Target, an HPF/RaiA family ribosome-associated protein from Rhodocyclaceae: MKVEVQAKGLSAATFFRQHARKRMNVALGRFRDSVQTITVHLSDINGPRGGADKLCRIVVRLKNSSLVVIEELGDDIFKVIDKVADRVHQSVSRQVGRVNRAARGQHRTITQLQLLPEAV

Starting binder, a nanobody numbered sequentially rather than by an antibody scheme: QVQLVESGGGLVQPGGSLRLSCVASGFTLGGLIMNWFRQAPGKEREFVAGVRGNDGRTYYADSVKGRFTVSRDDAKNTVYLQMNSLKPEDTGVYYCKRFNVQTMEDLWGQGTQVTVSS

Folding the sequences together gives this model.
């Protein structure tokens, strides 16, 4: 499953891209038949100034046109990637479950579901 | 029109306080992070604080921890930045920013000037 990873302002970005690809393939691999595209953005939004300045954003487009967008900030890009991977797994799992139940219950009526932000 | 509008900037003495507002129009705050950035004269924009829409988790740059508090009011589509114990180093234009899923690009407000001077 292809995961496009874009990095900005991060030294040694090759290692971060590889970690992101690995984690997102694990998080989303079981949903491959439902996933159209996966794009991960990694960036340092504050440079050398420090703090919660490592951003990971994932955009998952599902084949039914639903969109899952997850963002996380932190001071450790590997931990930020791991948190995003866990959250995106949960969000996609819920959205795919909704679509599967709707398709069975709505066999005569096709409803296009849009993915909402993470449930609160 | 989708836009972000900041307000509440001004001139204040060191040690003073200001409260900035960012009003979103054309969309709801949702589950994305609404960020505050600032730009001092001659410098690049730098991250200040953020609040996540789905659960209200907050994030701070080290330079502002303990002095600034970011919060939100979903009913008003507004994010606030309470700035206490202001220092001359906090002087700059303060912007709010959010990822725009329609354009797949960041959306920036126009900014509000904060000046901390004796």
């Amino acid at each position: 499953m292809k995961v496009e990873v874009q990095a900005k302002g991060l030294s040694a970005a090759t290692f971060f891209r590889q970690h992101a690809r690995k984690r997102m393939n694990v998080a989303l691999g079981r949903f491959r038949d439902s996933v159209q595209t996966i794009t991960v953005h990694l960036s340092d939004i504050n440079g050398p100034r420090g703090g919660a300045d490592k951003l990971c954003r994932i955009v998952v487009r599902l084949k039914n046109s639903s969109l899952v967008v997850i963002e996380e900030l932190g001071d450790d890009i590997f931990k930020v990637i791991d948190k995003v991977a866990d959250r995106v797994h949960q969000s996609v799992s819920r959205q795919v479950g909704r679509v599967n139940r709707a398709a069975r219950g709505q066999h005569r009526t096709i409803t296009q579901l849009q993915l909402l932000p993470e449930a609160v | 029109q989708v836009q972000l509008v900041e307000s509440g900037g001004g001139l204040v003495q060191p040690g003073g306080s200001l409260r900035l507002s960012c009003v979103a129009s054309g969309f709801t705050l949702g589950g994305l992070i609404m960020n505050w950035f600032r730009q001092a004269p001659g410098k690049e924009r730098e991250f200040v604080a953020g609040v996540r829409g789905n659960d209200g988790r907050t994030y701070y740059a080290d330079s502002v921890k303990g002095r600034f508090t970011v919060s939100r009011d979903d009913a008003k589509n507004t994010v606030y930045l309470q700035m206490n114990s202001l220092k001359p180093e906090d002087t700059g234009v303060y912007y709010c920013k959010r990822f725009n899923v329609q354009t797949m690009e960041d959306l920036w407000g126009q900014g509000t000037q904060v000046t901390v001077s004796s």

The site spans target strands carrying Arg57, Val59 and Val69 to Leu73, a helix carrying Arg87, and neighboring loops. All structures and binding effects here are computed, and only experiments could confirm them. Replacements are always in the binder, and the starting design is the first baseline.

What does G31F do in CDR1, where Gly31 grazes target Pro117?

Result: It is predicted to bind far worse, with no reliable pose. The ring may not fit this arrangement of the loop.

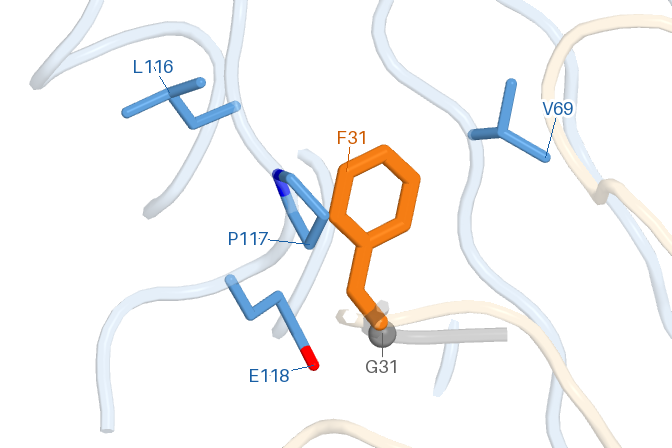
G31F on the baseline pose near target Val69 and Pro117, with the old side chain gray, the new one orange and the target blue. In every panel, a dashed line is a polar contact in that particular model; the text follows the consensus of the predictions, so the two can differ.

How about G31R with I33R? Ile33 lies against target Glu71, Glu72 and Leu73, with a backbone hydrogen bond to Glu71.

Result: The candidate comes out far behind in the prediction and finds no convincing placement. Despite the nearby glutamates, arginine may be a poor substitute for compact, nonpolar isoleucine, though either replacement could be responsible.

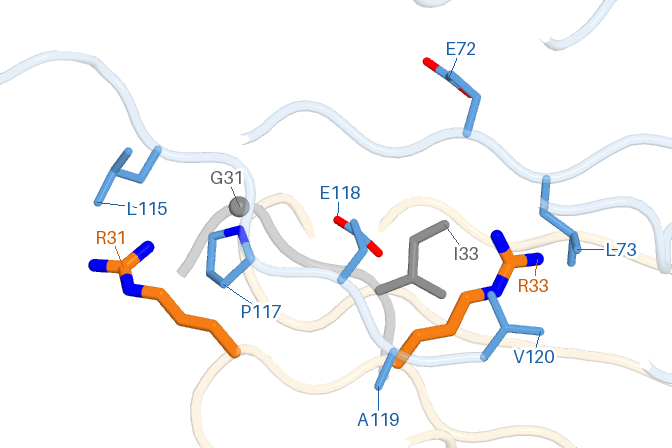
I33R and G31R near target Glu72, Leu73 and Pro117.

What happens with N100D, at a CDR3 position with no lasting target contact?

Result: Predicted binding is essentially unchanged, and the baseline stays. Aspartate also finds no partner, which probably explains the indifference.

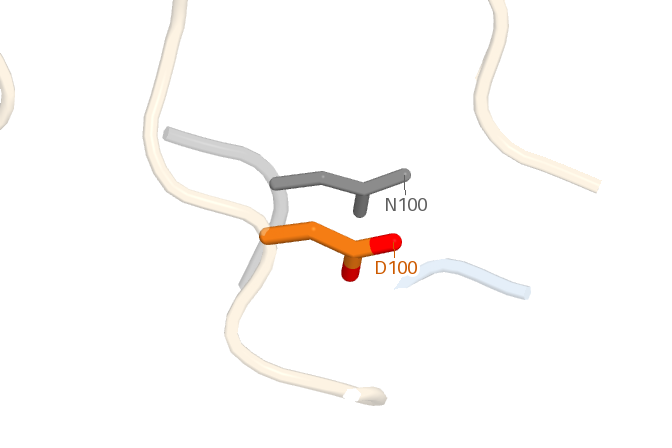
N100D, with no target residue close enough to show.

What about Y59F with F99L? In CDR2, Tyr59 hydrogen bonds to target Glu72 and rests on Leu73; in CDR3, Phe99 leans on target Arg57.

Result: The pair is computed to be highly unfavorable, leaving the pose uncertain. Losing the hydroxyl, the ring against arginine, or both may be the cause.

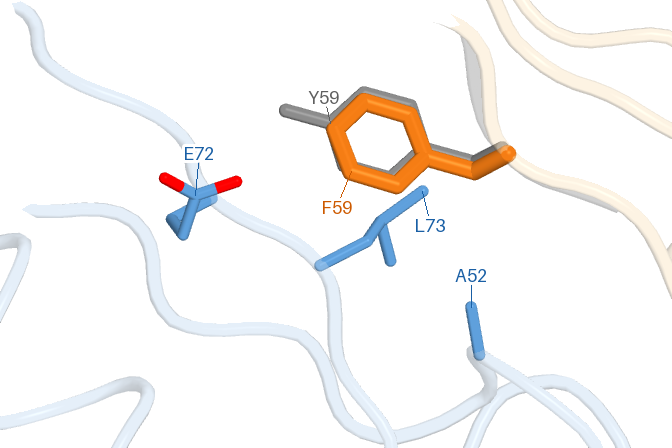
Y59F on the baseline pose near target Ala52, Glu72 and Leu73.

How do N54D and Q102E fare? Asn54 in CDR2 brushes target Arg87, while Gln102 in CDR3 has no regular partner.

Result: This candidate is predicted to bind better and becomes the baseline. The pose shifts, Asp54 forms a salt bridge with target Arg87, and binder Asp55 settles against the same arginine. Charge pairing plausibly helps in this setting, but a contribution from Glu102, still without contacts, cannot be excluded.

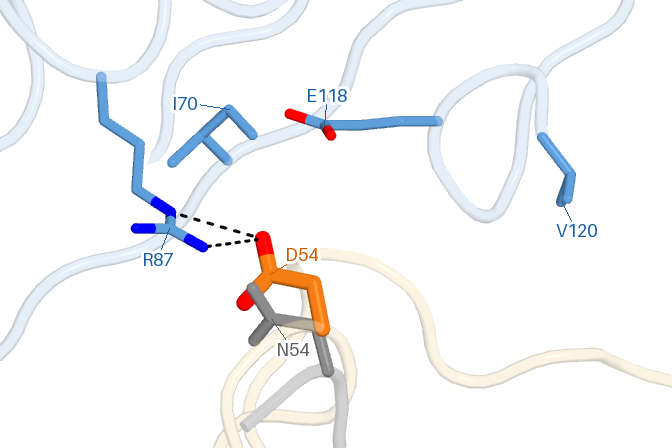
N54D near target Ile70, Arg87 and Val120.

What follows from G31F with M104L? Gly31 now shares a backbone hydrogen bond with target Glu71, and Met104 in CDR3 rests on target Val59.

Result: The prediction puts the pair behind. In a shifted pose, Phe31 meets target Leu113 and Leu115, while Leu104 only skims target Arg61 and Leu67. Binder Phe99 gains target Val59 and Val69, but binder Arg52 loses its bond to the Glu71 backbone and binder Asp55 loses its salt bridge to Arg87. The new nonpolar contacts apparently do not compensate.

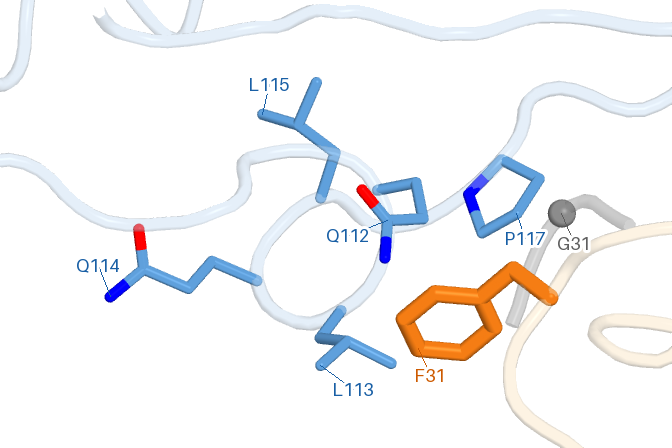
G31F near target Leu113 and Leu115, with the old binder overlaid on the new pose.

And G31F alone, at that same glycine bonded to target Glu71?

Result: It is computed to be unfavorable. Phe31 reaches target Ile70, but the pose moves, its backbone bond is gone, and binder Arg52 and Asp55 lose the same contacts. The ring seems to disturb this baseline even with Met104 intact.

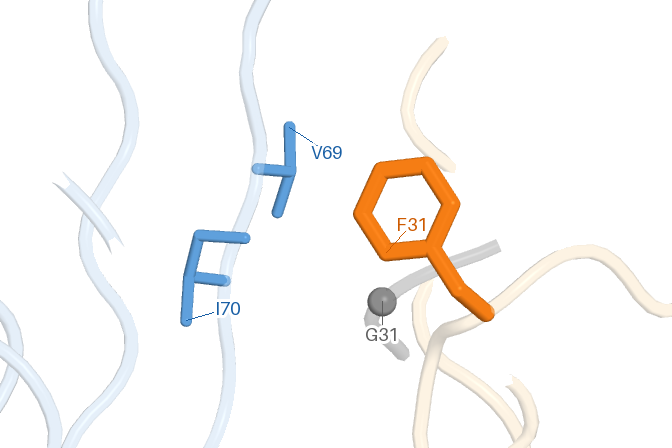
G31F near target Val69 and Ile70.

What is the effect of G53Q, where CDR2 has no steady hold on the target?

Result: The replacement comes out ahead in the prediction and joins the baseline. Gln53 makes no lasting contact either, although binder Leu29 gains one with target Val69. The contacts do not really explain the gain; a less flexible loop is one possibility.

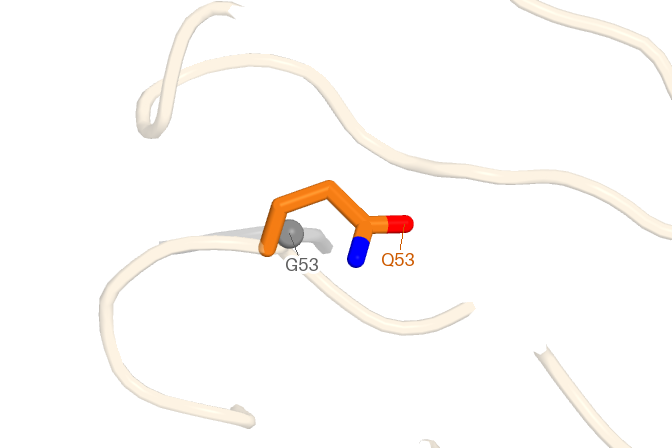
G53Q, with no target residue close enough to show.

What if G31F accompanies D54K? Gly31 has its backbone bond to target Glu71, and Asp54 its salt bridge to target Arg87.

Result: The combination is computed to be favorable, and both replacements are carried forward. Phe31 lies against target Ile70 and Arg87, with backbone bonds to both Val69 and Glu71, while Lys54 reaches target Val120. In the framework, binder Asp62 and Ser63 meet target Gly50 and Arg49, and binder Glu46 loses its salt bridge to Arg49.

Giving up Asp54 may free Arg87 to lie against the ring. However, Gln53 is also new since the earlier Phe31 candidates, so no single replacement earns the credit.

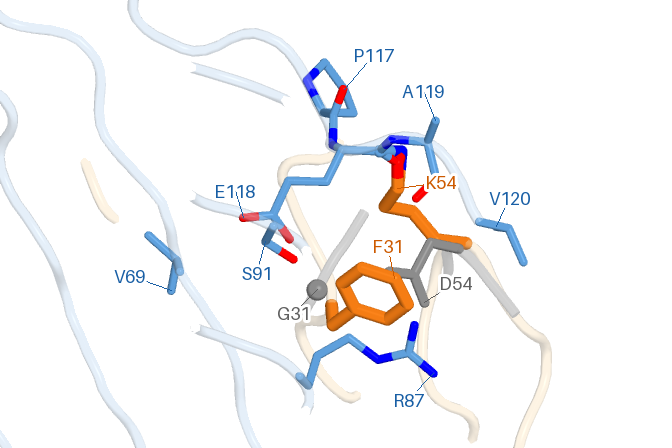
G31F and D54K near target Val69, Arg87 and Val120.

How does CDR1 respond to T28I with L32F? Thr28 has no consistent partner, and Leu32 sits on target Val69 and Glu71.

Result: Predicted binding is much worse, and no dependable pose emerges. A ring at position 32 may crowd the strand, although Ile28 is not tested separately.

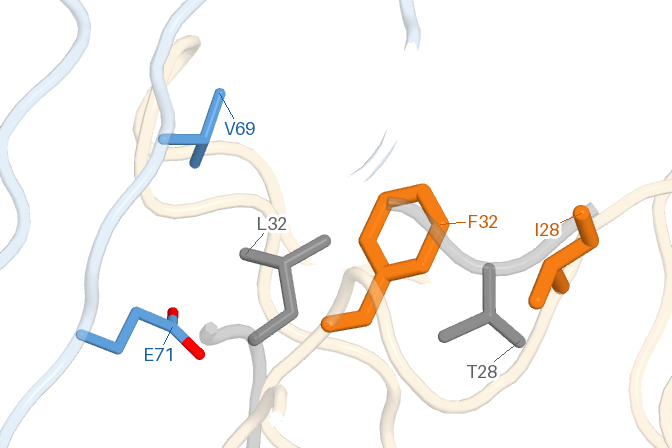
L32F and T28I on the baseline pose, with target Val69 and Glu71.

What about G30Y with D106N? Gly30 lightly touches target Val69 and Glu118, and Asp106 in CDR3 forms a salt bridge with target Arg57.

Result: The candidate falls far behind in the prediction and adopts a different pose. Tyr30 has no stable contact, and Asn106 bonds to the backbone of target Ile45. Removing the charge may release an anchor, or tyrosine may distort CDR1.

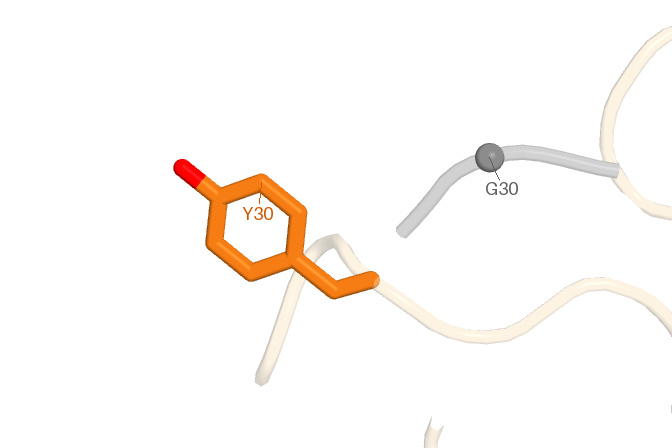
G30Y, with the old binder overlaid on the new pose and no target residue close enough to show.

What do G30N and F31E do? Gly30 skims the target, while Phe31 covers target Ile70 and Arg87 and bonds to the strand backbone.

Result: Together they are computed to be strongly unfavorable. Glu31 forms a salt bridge with target Arg87 and keeps Ile70, but loses the Val69 backbone bond. Asn30 finds no partner, and the packing of binder Asp62 and Ser63 disappears. The ring may matter more than a charge pair, or position 30 may need glycine's flexibility.

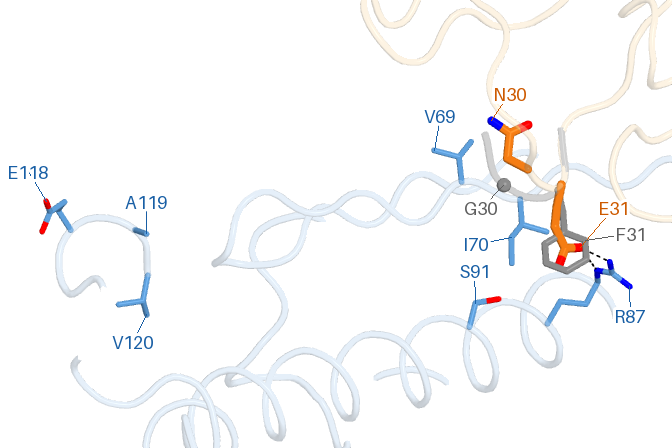
F31E and G30N near target Val69, Ile70 and Arg87.

How do L32Y and K54R compare with the baseline, where Leu32 rests on target Val69 and Glu71, and Lys54 on target Val120?

Result: They are predicted to bind far worse, without a trustworthy pose. A second aromatic at position 32 strengthens the suspicion of crowding, though Arg54 could also repel target Arg87.

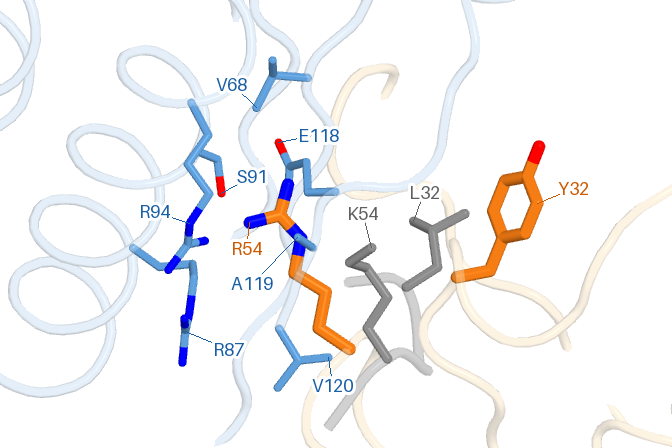
K54R and L32Y on the baseline pose near target Arg87, Arg94 and Val120.

What happens with F99R, where phenylalanine lies across target Arg57 and Val59?

Result: This single replacement is computed to be very unfavorable, and the binder has no clear placement. It probably sacrifices nonpolar packing while putting a positive charge beside target Arg57.

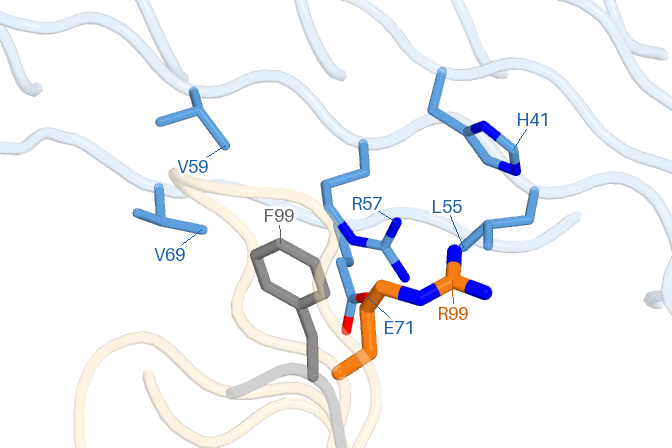
F99R on the baseline pose near target Arg57, Val59 and Glu71.

How about L29M with F31Y? Leu29 touches target Pro117, and Phe31 lies on target Ile70 and Arg87.

Result: The prediction is about level, so the baseline is retained. Tyr31 keeps the ring's packing and adds a hydrogen bond to Arg87, but lacks the Val69 backbone bond; Met29 has no steady contact. Binder Glu46 regains its salt bridge, while binder Asp55 loses its own and binder Asp62 and Ser63 lose their packing. Gains and losses may cancel.

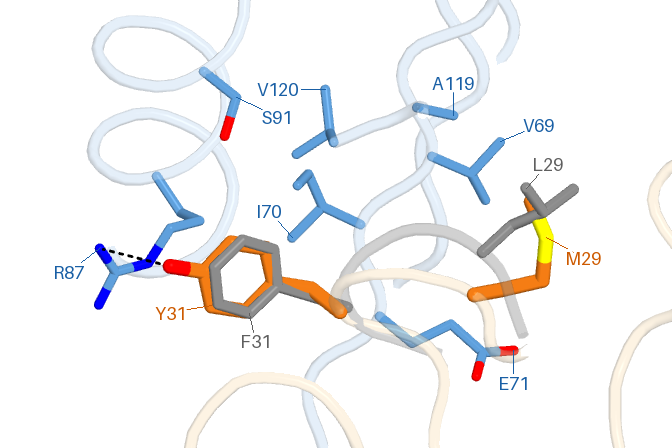
F31Y and L29M near target Ile70, Glu71 and Arg87.

What comes of Y59W with V101Y? Tyr59 contacts target Ala52 and Leu73 and hydrogen bonds to Glu72, while Val101 in CDR3 touches target Val69.

Result: The candidate is predicted to bind worse. Trp59 keeps Ala52 and Leu73 but trades Glu72 for a bond to the Leu73 backbone. Tyr101 meets target Leu67 instead of Val69, and binder Asp62 and Ser63 again lose their packing. Either larger side chain may fit less well.

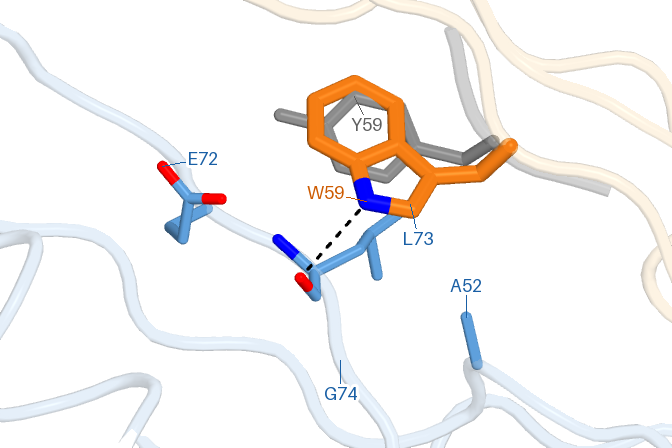
Y59W near target Ala52, Glu72 and Leu73.

The best design overall carries G31F, G53Q, N54K (by way of aspartate) and Q102E. It is predicted to bind far better than the start, with a confidently modelled interface.

Final sequence: QVQLVESGGGLVQPGGSLRLSCVASGFTLGFLIMNWFRQAPGKEREFVAGVRQKDGRTYYADSVKGRFTVSRDDAKNTVYLQMNSLKPEDTGVYYCKRFNVETMEDLWGQGTQVTVSS

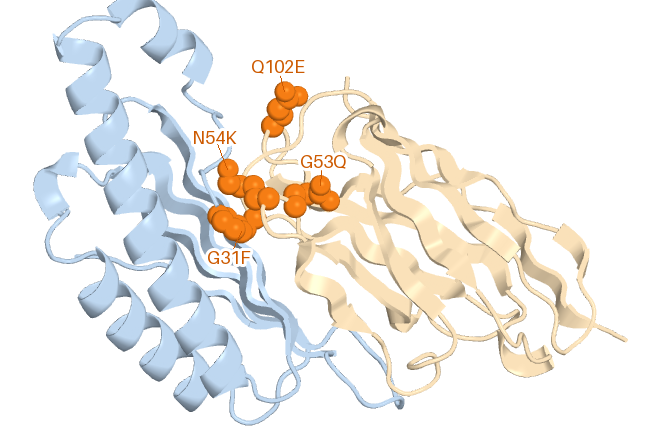
The final complex, with the target pale blue, the binder pale orange and side chains that differ from the start as orange spheres.

The predictions favor a binder that follows the target's Val69 to Leu73 strand, with backbone bonds from positions 31 and 33 and aliphatic packing from Leu32 and Ile33. Position 31 suits phenylalanine, or perhaps tyrosine, against target Ile70 and Arg87, though this is seen only alongside binder Gln53 and Lys54.

The favored design also pairs charges: binder Asp55 with target Arg87, Asp106 with target Arg57, and Arg52 with target Glu72, which also accepts a hydrogen bond from binder Tyr59. Nonpolar binder Phe99, Val101 and Met104 cover target Val59 and Val69, while framework Phe37 and Phe47 hold target Ile45.

The clearest thing to avoid is arginine at binder position 99. Evidence from paired replacements also cautions against aromatics at 32, arginine at 33, glutamate at 31, and giving up Gly30, Tyr59 or Asp106.